Engineer: The target is the UPF0125 protein EA419_11040 from Gammaproteobacteria: MNEKALQVEVAAGLPDRQLVIPLILPSGATVQDALAAANLPGRMPGLEINPACIGVFGRLSALDRPLADGDRVEVYRPLKADPKEVRRQLAELERSSKKG

The starting design is a 94-residue minibinder: SSKKEFVKSLKGVSDENYIEAIHEAGDIIDLYIYSPDGLEEMIKEIKGLGFNNENIKNVLEIRKRQYIEQYKDDEEEIKEFEKFLKKVYKLLKQ

Predicted structure:
């Protein structure tokens, strides 16, 4: 019995708060294992999870990365605004200011 | 640990709130993607949230991944975002 369990967290950003789910996982567990154990779709209907956009302490991470004790897996929010729509609105404002 | 160095490098941001600071920096980035004349102001605004050049790069990489995933069928949009990134990275080297 030489394996030690990992104490890790999965965190997701909400519009008004952060959700942090503490987990105990077997040694050798990966980022993907933490996401599965957290069950964010069941806990938070409507939360968008993009498995390509997962990080650990502010850096992007692969799903197959082995976890270390104390790691925090981070699920980042999708784009808040559509950049094409923002650009269209800025162009409208620029046309208005050129007349002034 | 060294894994928490990003969080500790954010000036005035708590361990519980740094994920939201990442999202706020990303929201600022969105406003400047098509505004090449404003990139120095963008960087100044993001530094005002507590970021330094190294963790601005981390946020840019996160935003890049999100942008590619959202617009993967729109090659023109991805090319525009990549042009934006090259300009920002050039400014951050200074």
């Amino acid at each position: 019995m030489n394996e030690k369990a990992l104490q890790v967290e999965v965190a997701a950003g909400l519009p008004d708060r952060q959700l942090v789910i503490p987990l105990i996982l077997p040694s050798g567990a990966t980022v993907q294992d933490a996401l599965a154990a957290a069950n964010l779709p069941g806990r938070m209907p409507g939360l968008e999870i993009n498995p390509a956009c997962i990080g650990v302490f502010g850096r992007l991470s692969a799903l197959d990365r082995p976890l270390a004790d104390g790691d925090r897996v981070e699920v980042y929010r999708p784009l808040k605004a559509d950049p094409k729509e923002v650009r269209r609105q800025l162009a409208e404002l620029e046309r208005s200011s050129k007349k002034g | 640990s060294s894994k928490k160095e990003f969080v500790k490098s954010l000036k005035g941001v708590s361990d519980e709130n740094y994920i939201e600071a990442i999202h706020e920096a990303g929201d600022i980035i969105d406003l400047y993607i098509y505004s090449p004349d404003g990139l120095e102001e963008m960087i100044k605004e993001i530094k005002g949230l507590g970021f330094n050049n190294e963790n601005i790069k981390n946020v840019l990489e996160i935003r890049k991944r999100q942008y590619i995933e959202q617009y993967k069928d729109d090659e023109e949009e991805i090319k525009e975002f990549e042009k934006f990134l090259k300009k920002v990275y050039k400014l951050l080297k200074q």

Where does it sit?

Analyst: Mainly through helices 2 and 4, it covers target strands and loops around Phe57, Glu74, Tyr76 and Leu79. Every structure and binding effect here comes from a prediction model, not a laboratory experiment.

Engineer: Each variant is made from the best design so far, the parent sequence. Binder Arg65, in helix 4, hydrogen-bonds to target Ala52's backbone and touches Ala52, Cys53 and Leu60. Which way does affinity move with p.Arg65Ile?

Analyst: Predicted affinity stays about put, so Arg65 remains. Isoleucine still meets target Ala52 and Leu60, and a new hydrogen bond from binder Glu69 to target Asn50 may offset the losses.

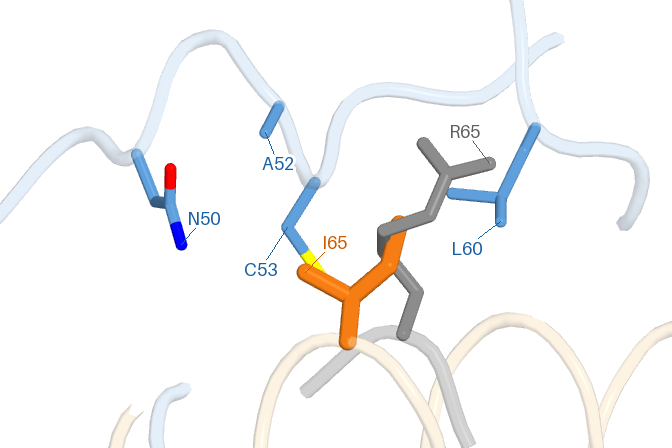
Binder p.Arg65Ile, old side chain gray and new orange, with target Asn50, Ala52, Cys53 and Leu60 in blue. Throughout, dashed lines are the polar contacts of just the one model drawn; only those that persist from model to model count as bonds in the text.

Engineer: What is your verdict on p.Glu16Ile, p.Ile62Pro, p.Arg65Asn and p.Glu69Gln together? Binder Glu16's backbone bonds to target Gln18, Ile62 touches target Leu60 and Tyr76, and the others meet target Ala52.

Analyst: Very unfavourable; predicted binding drops sharply, and no reliable placement emerges. Proline may disrupt helix 4, though its effect is not isolated.

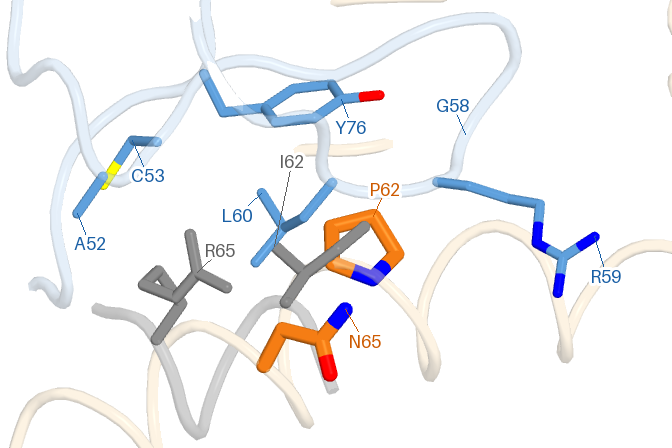
Binder p.Ile62Pro and p.Arg65Asn with target Ala52, Leu60 and Tyr76.

Engineer: Binder Lys3, in helix 1, rests against target Phe57. Is p.Lys3Arg favourable?

Analyst: Yes, predicted binding improves, and it joins the parent sequence. Arginine keeps that contact and adds a salt bridge to target Glu9, which probably outweighs repulsion from nearby target Arg72.

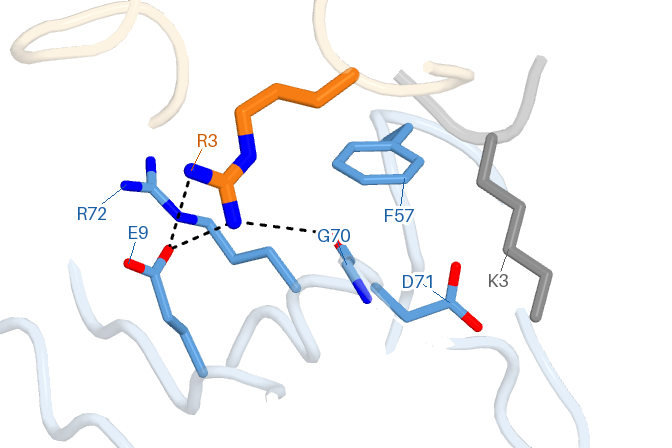
Binder p.Lys3Arg with target Glu9, Phe57 and Arg72, the old binder overlaid on the new pose.

Engineer: Binder Ile22, in helix 2, leans on target Tyr76. What does p.Ile22Asp do to the complex?

Analyst: It weakens the modelled complex. Aspartate only grazes the ring, and binder Tyr18 loses its hydrogen bond to target Glu74. A charge probably suits this hydrophobic contact poorly.

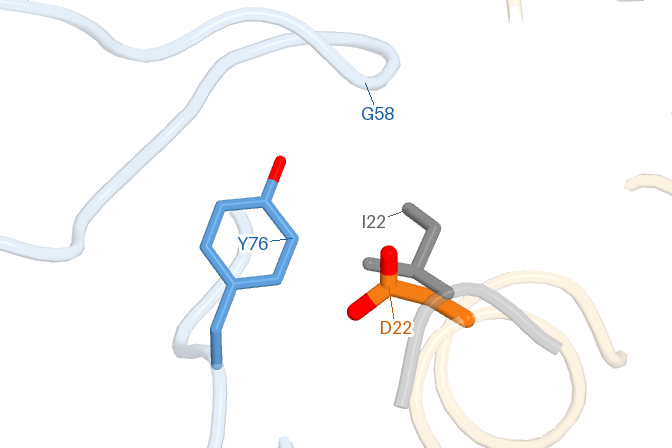
Binder p.Ile22Asp with target Gly58 and Tyr76.

Engineer: Does combining p.Arg3Asn, p.Tyr34Trp, p.Ile62Thr and p.Arg63Tyr impair binding? The old residues' target partners include Glu9, Arg87, Tyr76 and Leu79, respectively.

Analyst: Yes, predicted binding is badly impaired, with no dependable docking. Losing the salt bridge and making position 62 more polar could both contribute.

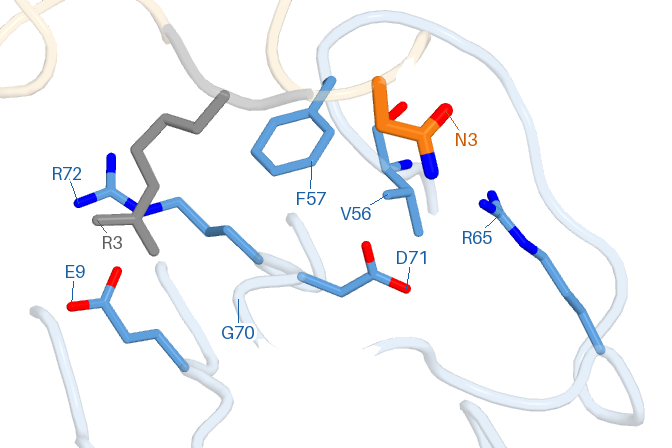
Binder p.Arg3Asn with target Glu9, Phe57 and Arg72, the variant overlaid on the earlier pose.

Engineer: Binder loop residue Asp15 makes backbone hydrogen bonds to target Gln18 and Arg72, and a salt bridge to the latter. Where does affinity go with p.Asp15Glu?

Analyst: Hardly anywhere in the prediction, so Asp15 stays. Glutamate keeps only the backbone bond to target Arg72, suggesting the other links are dispensable here.

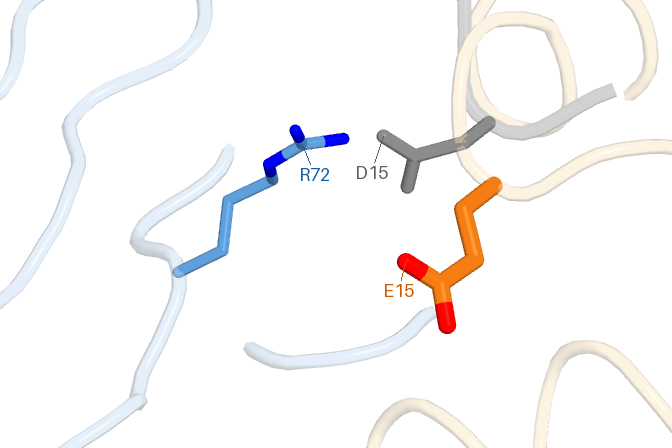
Binder p.Asp15Glu with target Arg72.

Engineer: Binder Glu69, in helix 4, touches target Ala52. How do you judge p.Glu69Lys?

Analyst: Favourable; predicted binding rises, and the change is kept. Lysine reaches target Asn50 and forms a salt bridge with target Glu48, so the reversed charge likely complements this loop.

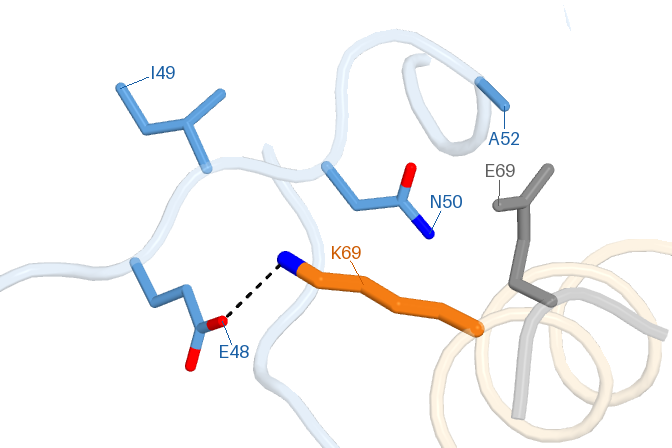
Binder p.Glu69Lys with target Glu48, Asn50 and Ala52.

Engineer: Are p.His23Asn, p.Leu39His, p.Glu75Lys and p.Leu85Gln favourable together? Binder His23, in helix 2, touches target Tyr76 and hydrogen-bonds to target Arg77. The others, in helices 3 and 5, lack lasting target contacts.

Analyst: Yes, predicted binding improves, and all four enter the parent sequence. Asparagine retains the bond to target Arg77's backbone, while the other three stay off the interface. Binder Asp15, Asn17 and Tyr18 gain backbone bonds to target Gln18, perhaps reflecting better seating, but no single change can take the credit.

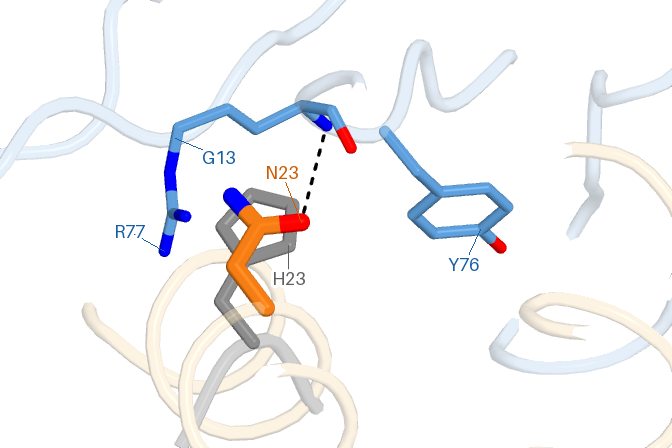
Binder p.His23Asn with target Gly13, Tyr76 and Arg77.

Engineer: What do p.Arg3Gln, p.Asp15Glu, p.Gln66Lys and p.Lys69Gln do to the complex? Binder Gln66, in helix 4, hydrogen-bonds to target Asn50 and the Tyr76 and Arg77 backbone. The others pair with target Glu9, Arg72 and Glu48.

Analyst: They greatly weaken it in the prediction, leaving its arrangement uncertain. Removing salt bridges while disturbing glutamine's hydrogen bonds is a plausible cause.

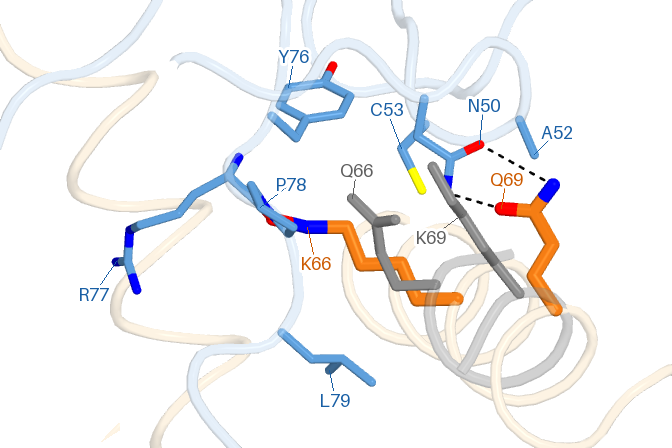
Binder p.Gln66Lys and p.Lys69Gln with target Asn50, Tyr76 and Arg77.

Engineer: Do p.Arg3Leu, p.Asp15Lys, p.Glu54Gln and p.Ile62Tyr impair binding? The first three positions form salt bridges with target Glu9, Arg72 and Arg59; the last touches target Leu60 and Tyr76.

Analyst: Yes, predicted binding suffers severely. Tyrosine keeps isoleucine's partners, but those salt bridges vanish. Their loss, tyrosine's bulk or both may be responsible.

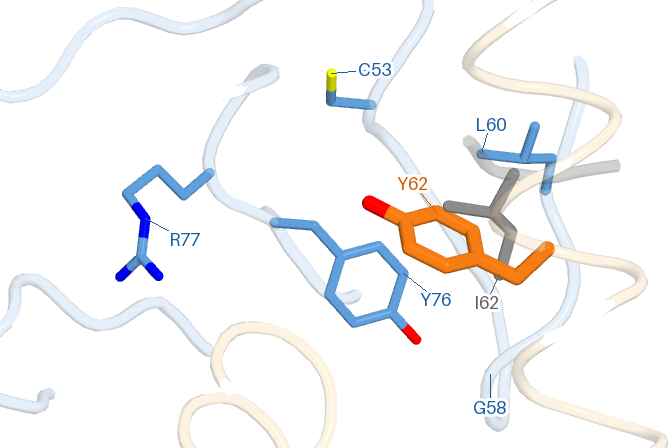
Binder p.Ile62Tyr with target Leu60 and Tyr76.

Engineer: Which way does affinity move with p.Phe6Met, p.Tyr18Leu, p.Ile33Val and p.Glu61Leu? Binder Phe6 covers target Phe57 and Gly58, Tyr18 lies against target Arg72 and bonds to target Glu74, and the others are peripheral.

Analyst: Downward, by prediction. Methionine holds only target Gly58, and binder Leu18 meets target Phe57 instead of tyrosine's partners. Losing the aromatic rings and the hydroxyl probably matters.

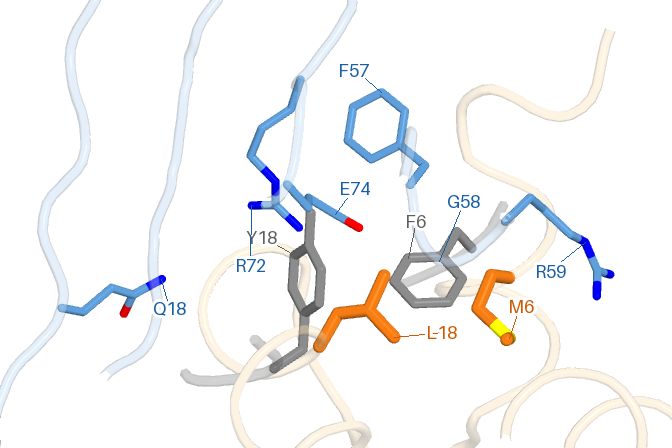
Binder p.Tyr18Leu and p.Phe6Met with target Phe57, Gly58, Arg72 and Glu74.

Engineer: Binder Glu24, in helix 2, just brushes target Arg77. Your verdict on p.Glu24Gln?

Analyst: Neutral; predicted binding is about flat, and the change is dropped. Glutamine's contact is equally faint, so this charge seems unimportant.

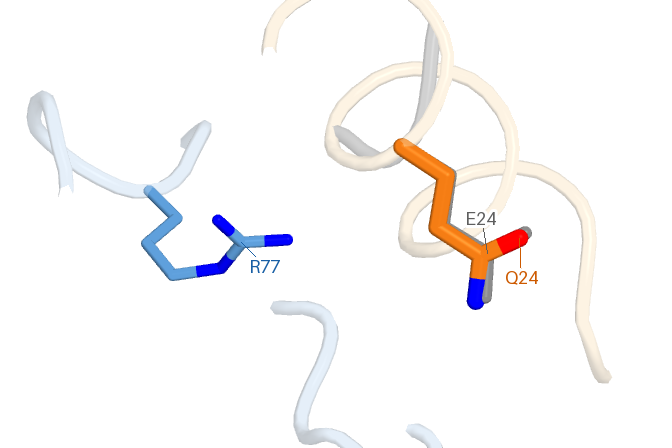
Binder p.Glu24Gln with target Arg77.

Engineer: Binder Glu61, in helix 4, scarcely reaches target Leu60. Is p.Glu61Leu favourable alone?

Analyst: It is predicted to be neutral and is not kept. Leucine also just skims target Leu60, suggesting that the earlier loss came from the accompanying changes.

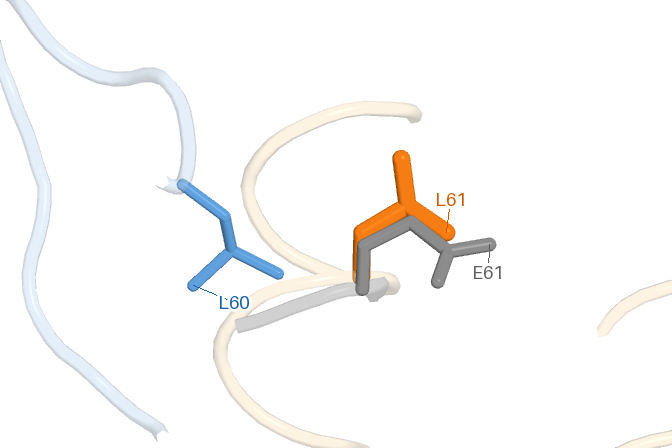
Binder p.Glu61Leu with target Leu60.

Engineer: How do p.Ile19Gln, p.Arg65Val, p.Gln66Glu and p.Lys69His affect the complex's strength? Binder Ile19, in helix 2, nestles among target Ala11, Ala12, Gly13, Glu74 and Tyr76; the others all contact target Asn50.

Analyst: The modelled complex is much weaker. Binder Gln19 bonds to the backbone of target Ala11 and Val75 but packs less widely, while the helix 4 positions lose their hydrogen bonds and the bridge to target Glu48. The new bonds apparently cannot compensate.

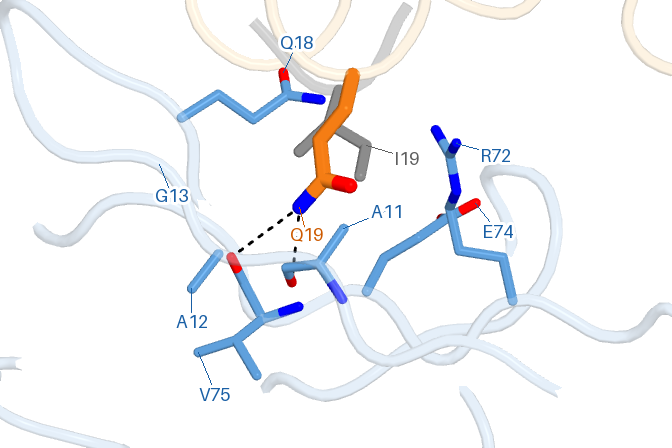
Binder p.Ile19Gln with target Ala11, Glu74 and Val75.

Engineer: Binder Asn23, in helix 2, bonds to target Arg77's backbone. Does p.Asn23Gln impair binding?

Analyst: Yes, predicted binding is impaired. Glutamine keeps the bond, but binder Glu20 loses contact with target Leu14 and Pro15, and binder Asp27 no longer packs against target Lys80. The longer side chain may nudge helix 2 away.

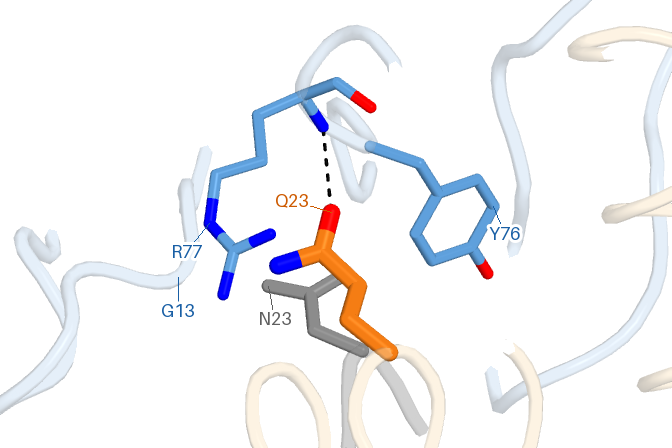
Binder p.Asn23Gln with target Gly13, Tyr76 and Arg77.

Engineer: Binder Gln70, in helix 4, rests on target Leu79. Where does affinity go with p.Gln70Met?

Analyst: Predicted affinity remains about level, so Gln70 stays. Methionine additionally touches target Asp82, without evident benefit.

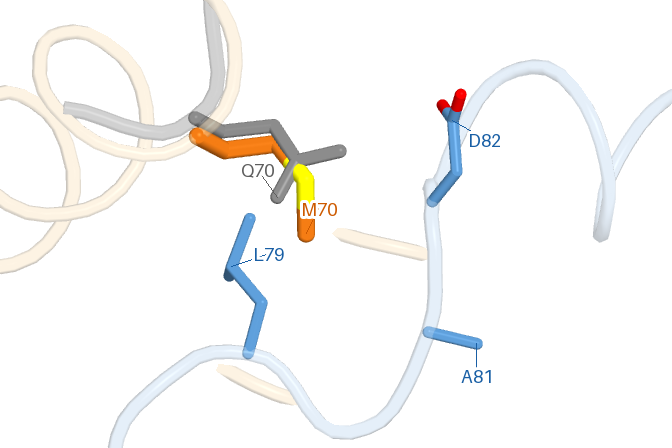
Binder p.Gln70Met with target Leu79 and Asp82.

Engineer: What is your verdict on p.Glu20Arg, p.Asp30Asn, p.Tyr34Ser and p.Lys69Tyr? Binder Glu20 and Lys69 pair with target Arg77 and Glu48, while binder Asp30 and Tyr34 touch the target helix at Pro83.

Analyst: Very unfavourable; predicted binding falls steeply. Binder Arg20 shifts to target Asp16 and Arg17, binder Asn30 keeps its contact, Ser34 bonds to target Arg87, and Tyr69 touches target Asn50. Both salt bridges disappear, which likely contributes, and target Arg77 may repel the new arginine, though no single change is isolated.

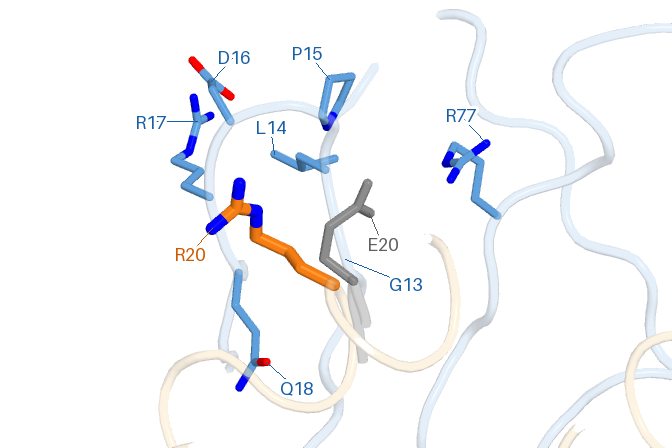
Binder p.Glu20Arg with target Asp16, Arg17 and Arg77.

Engineer: Are p.Phe6Glu, p.Asn17Glu, p.Leu31Val and p.Pro36Phe favourable? The old residues meet target Phe57, Gln18, Leu90 and, faintly, Arg87, respectively.

Analyst: No, they are predicted to be strongly unfavourable. Valine still touches target Leu90, but binder Glu6 and Phe36 lack stable contacts, Glu17 loses the backbone bond, and Arg3 loses target Glu9. Replacing an aromatic ring with a charge is a plausible contributor.

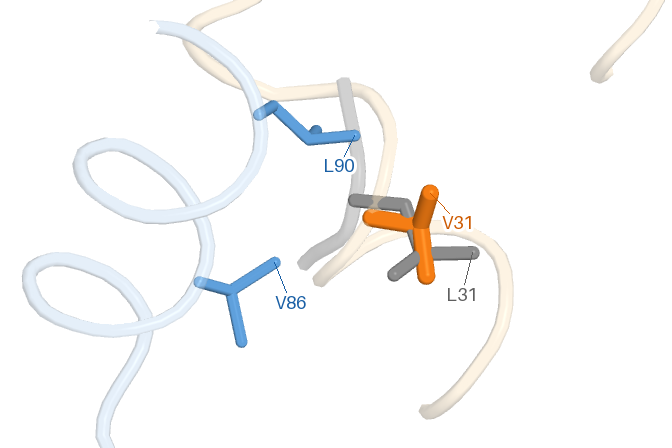
Binder p.Leu31Val with target Val86 and Leu90.

Engineer: What does p.Asn23Lys, at the position bonded to target Arg77's backbone, do to the complex?

Analyst: It weakens the predicted complex. Lysine makes no lasting contact, and binder Ile22 loses target Tyr76. As with glutamine, length may be the trouble, here compounded by like charge.

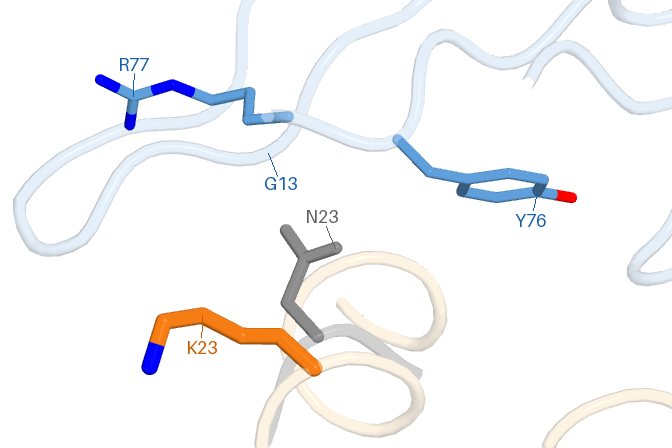
Binder p.Asn23Lys with target Gly13, Tyr76 and Arg77.

Engineer: Which design is best overall?

Analyst: The one carrying p.Lys3Arg, p.His23Asn, p.Leu39His, p.Glu69Lys, p.Glu75Lys and p.Leu85Gln, predicted to bind far better than the start: SSRKEFVKSLKGVSDENYIEAINEAGDIIDLYIYSPDGHEEMIKEIKGLGFNNENIKNVLEIRKRQYIKQYKDDKEEIKEFEKFQKKVYKLLKQ

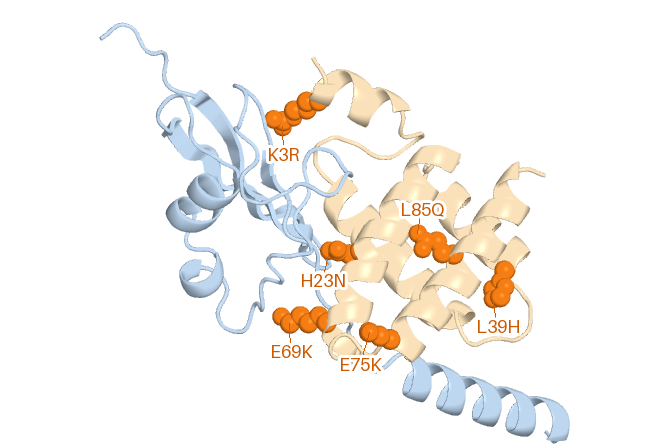
The final complex, target pale blue and binder pale orange, with side chains that differ from the start as orange spheres.

Engineer: What does this target want from a binder?

Analyst: The predictions favour binder Arg3 and Lys69 opposite target Glu9 and Glu48, hydrophobic Ile22 against target Tyr76, and compact Asn23 at target Arg77's backbone. Grouped changes suggest, less firmly, keeping the binder's aromatic Phe6 and Tyr18, aliphatic Ile19 and Ile62, acidic Glu20 and hydrogen-bonding Gln66. They argue against an acid at binder position 22, long flexible side chains at 23, and probably proline within helix 4 or removing several salt bridges at once.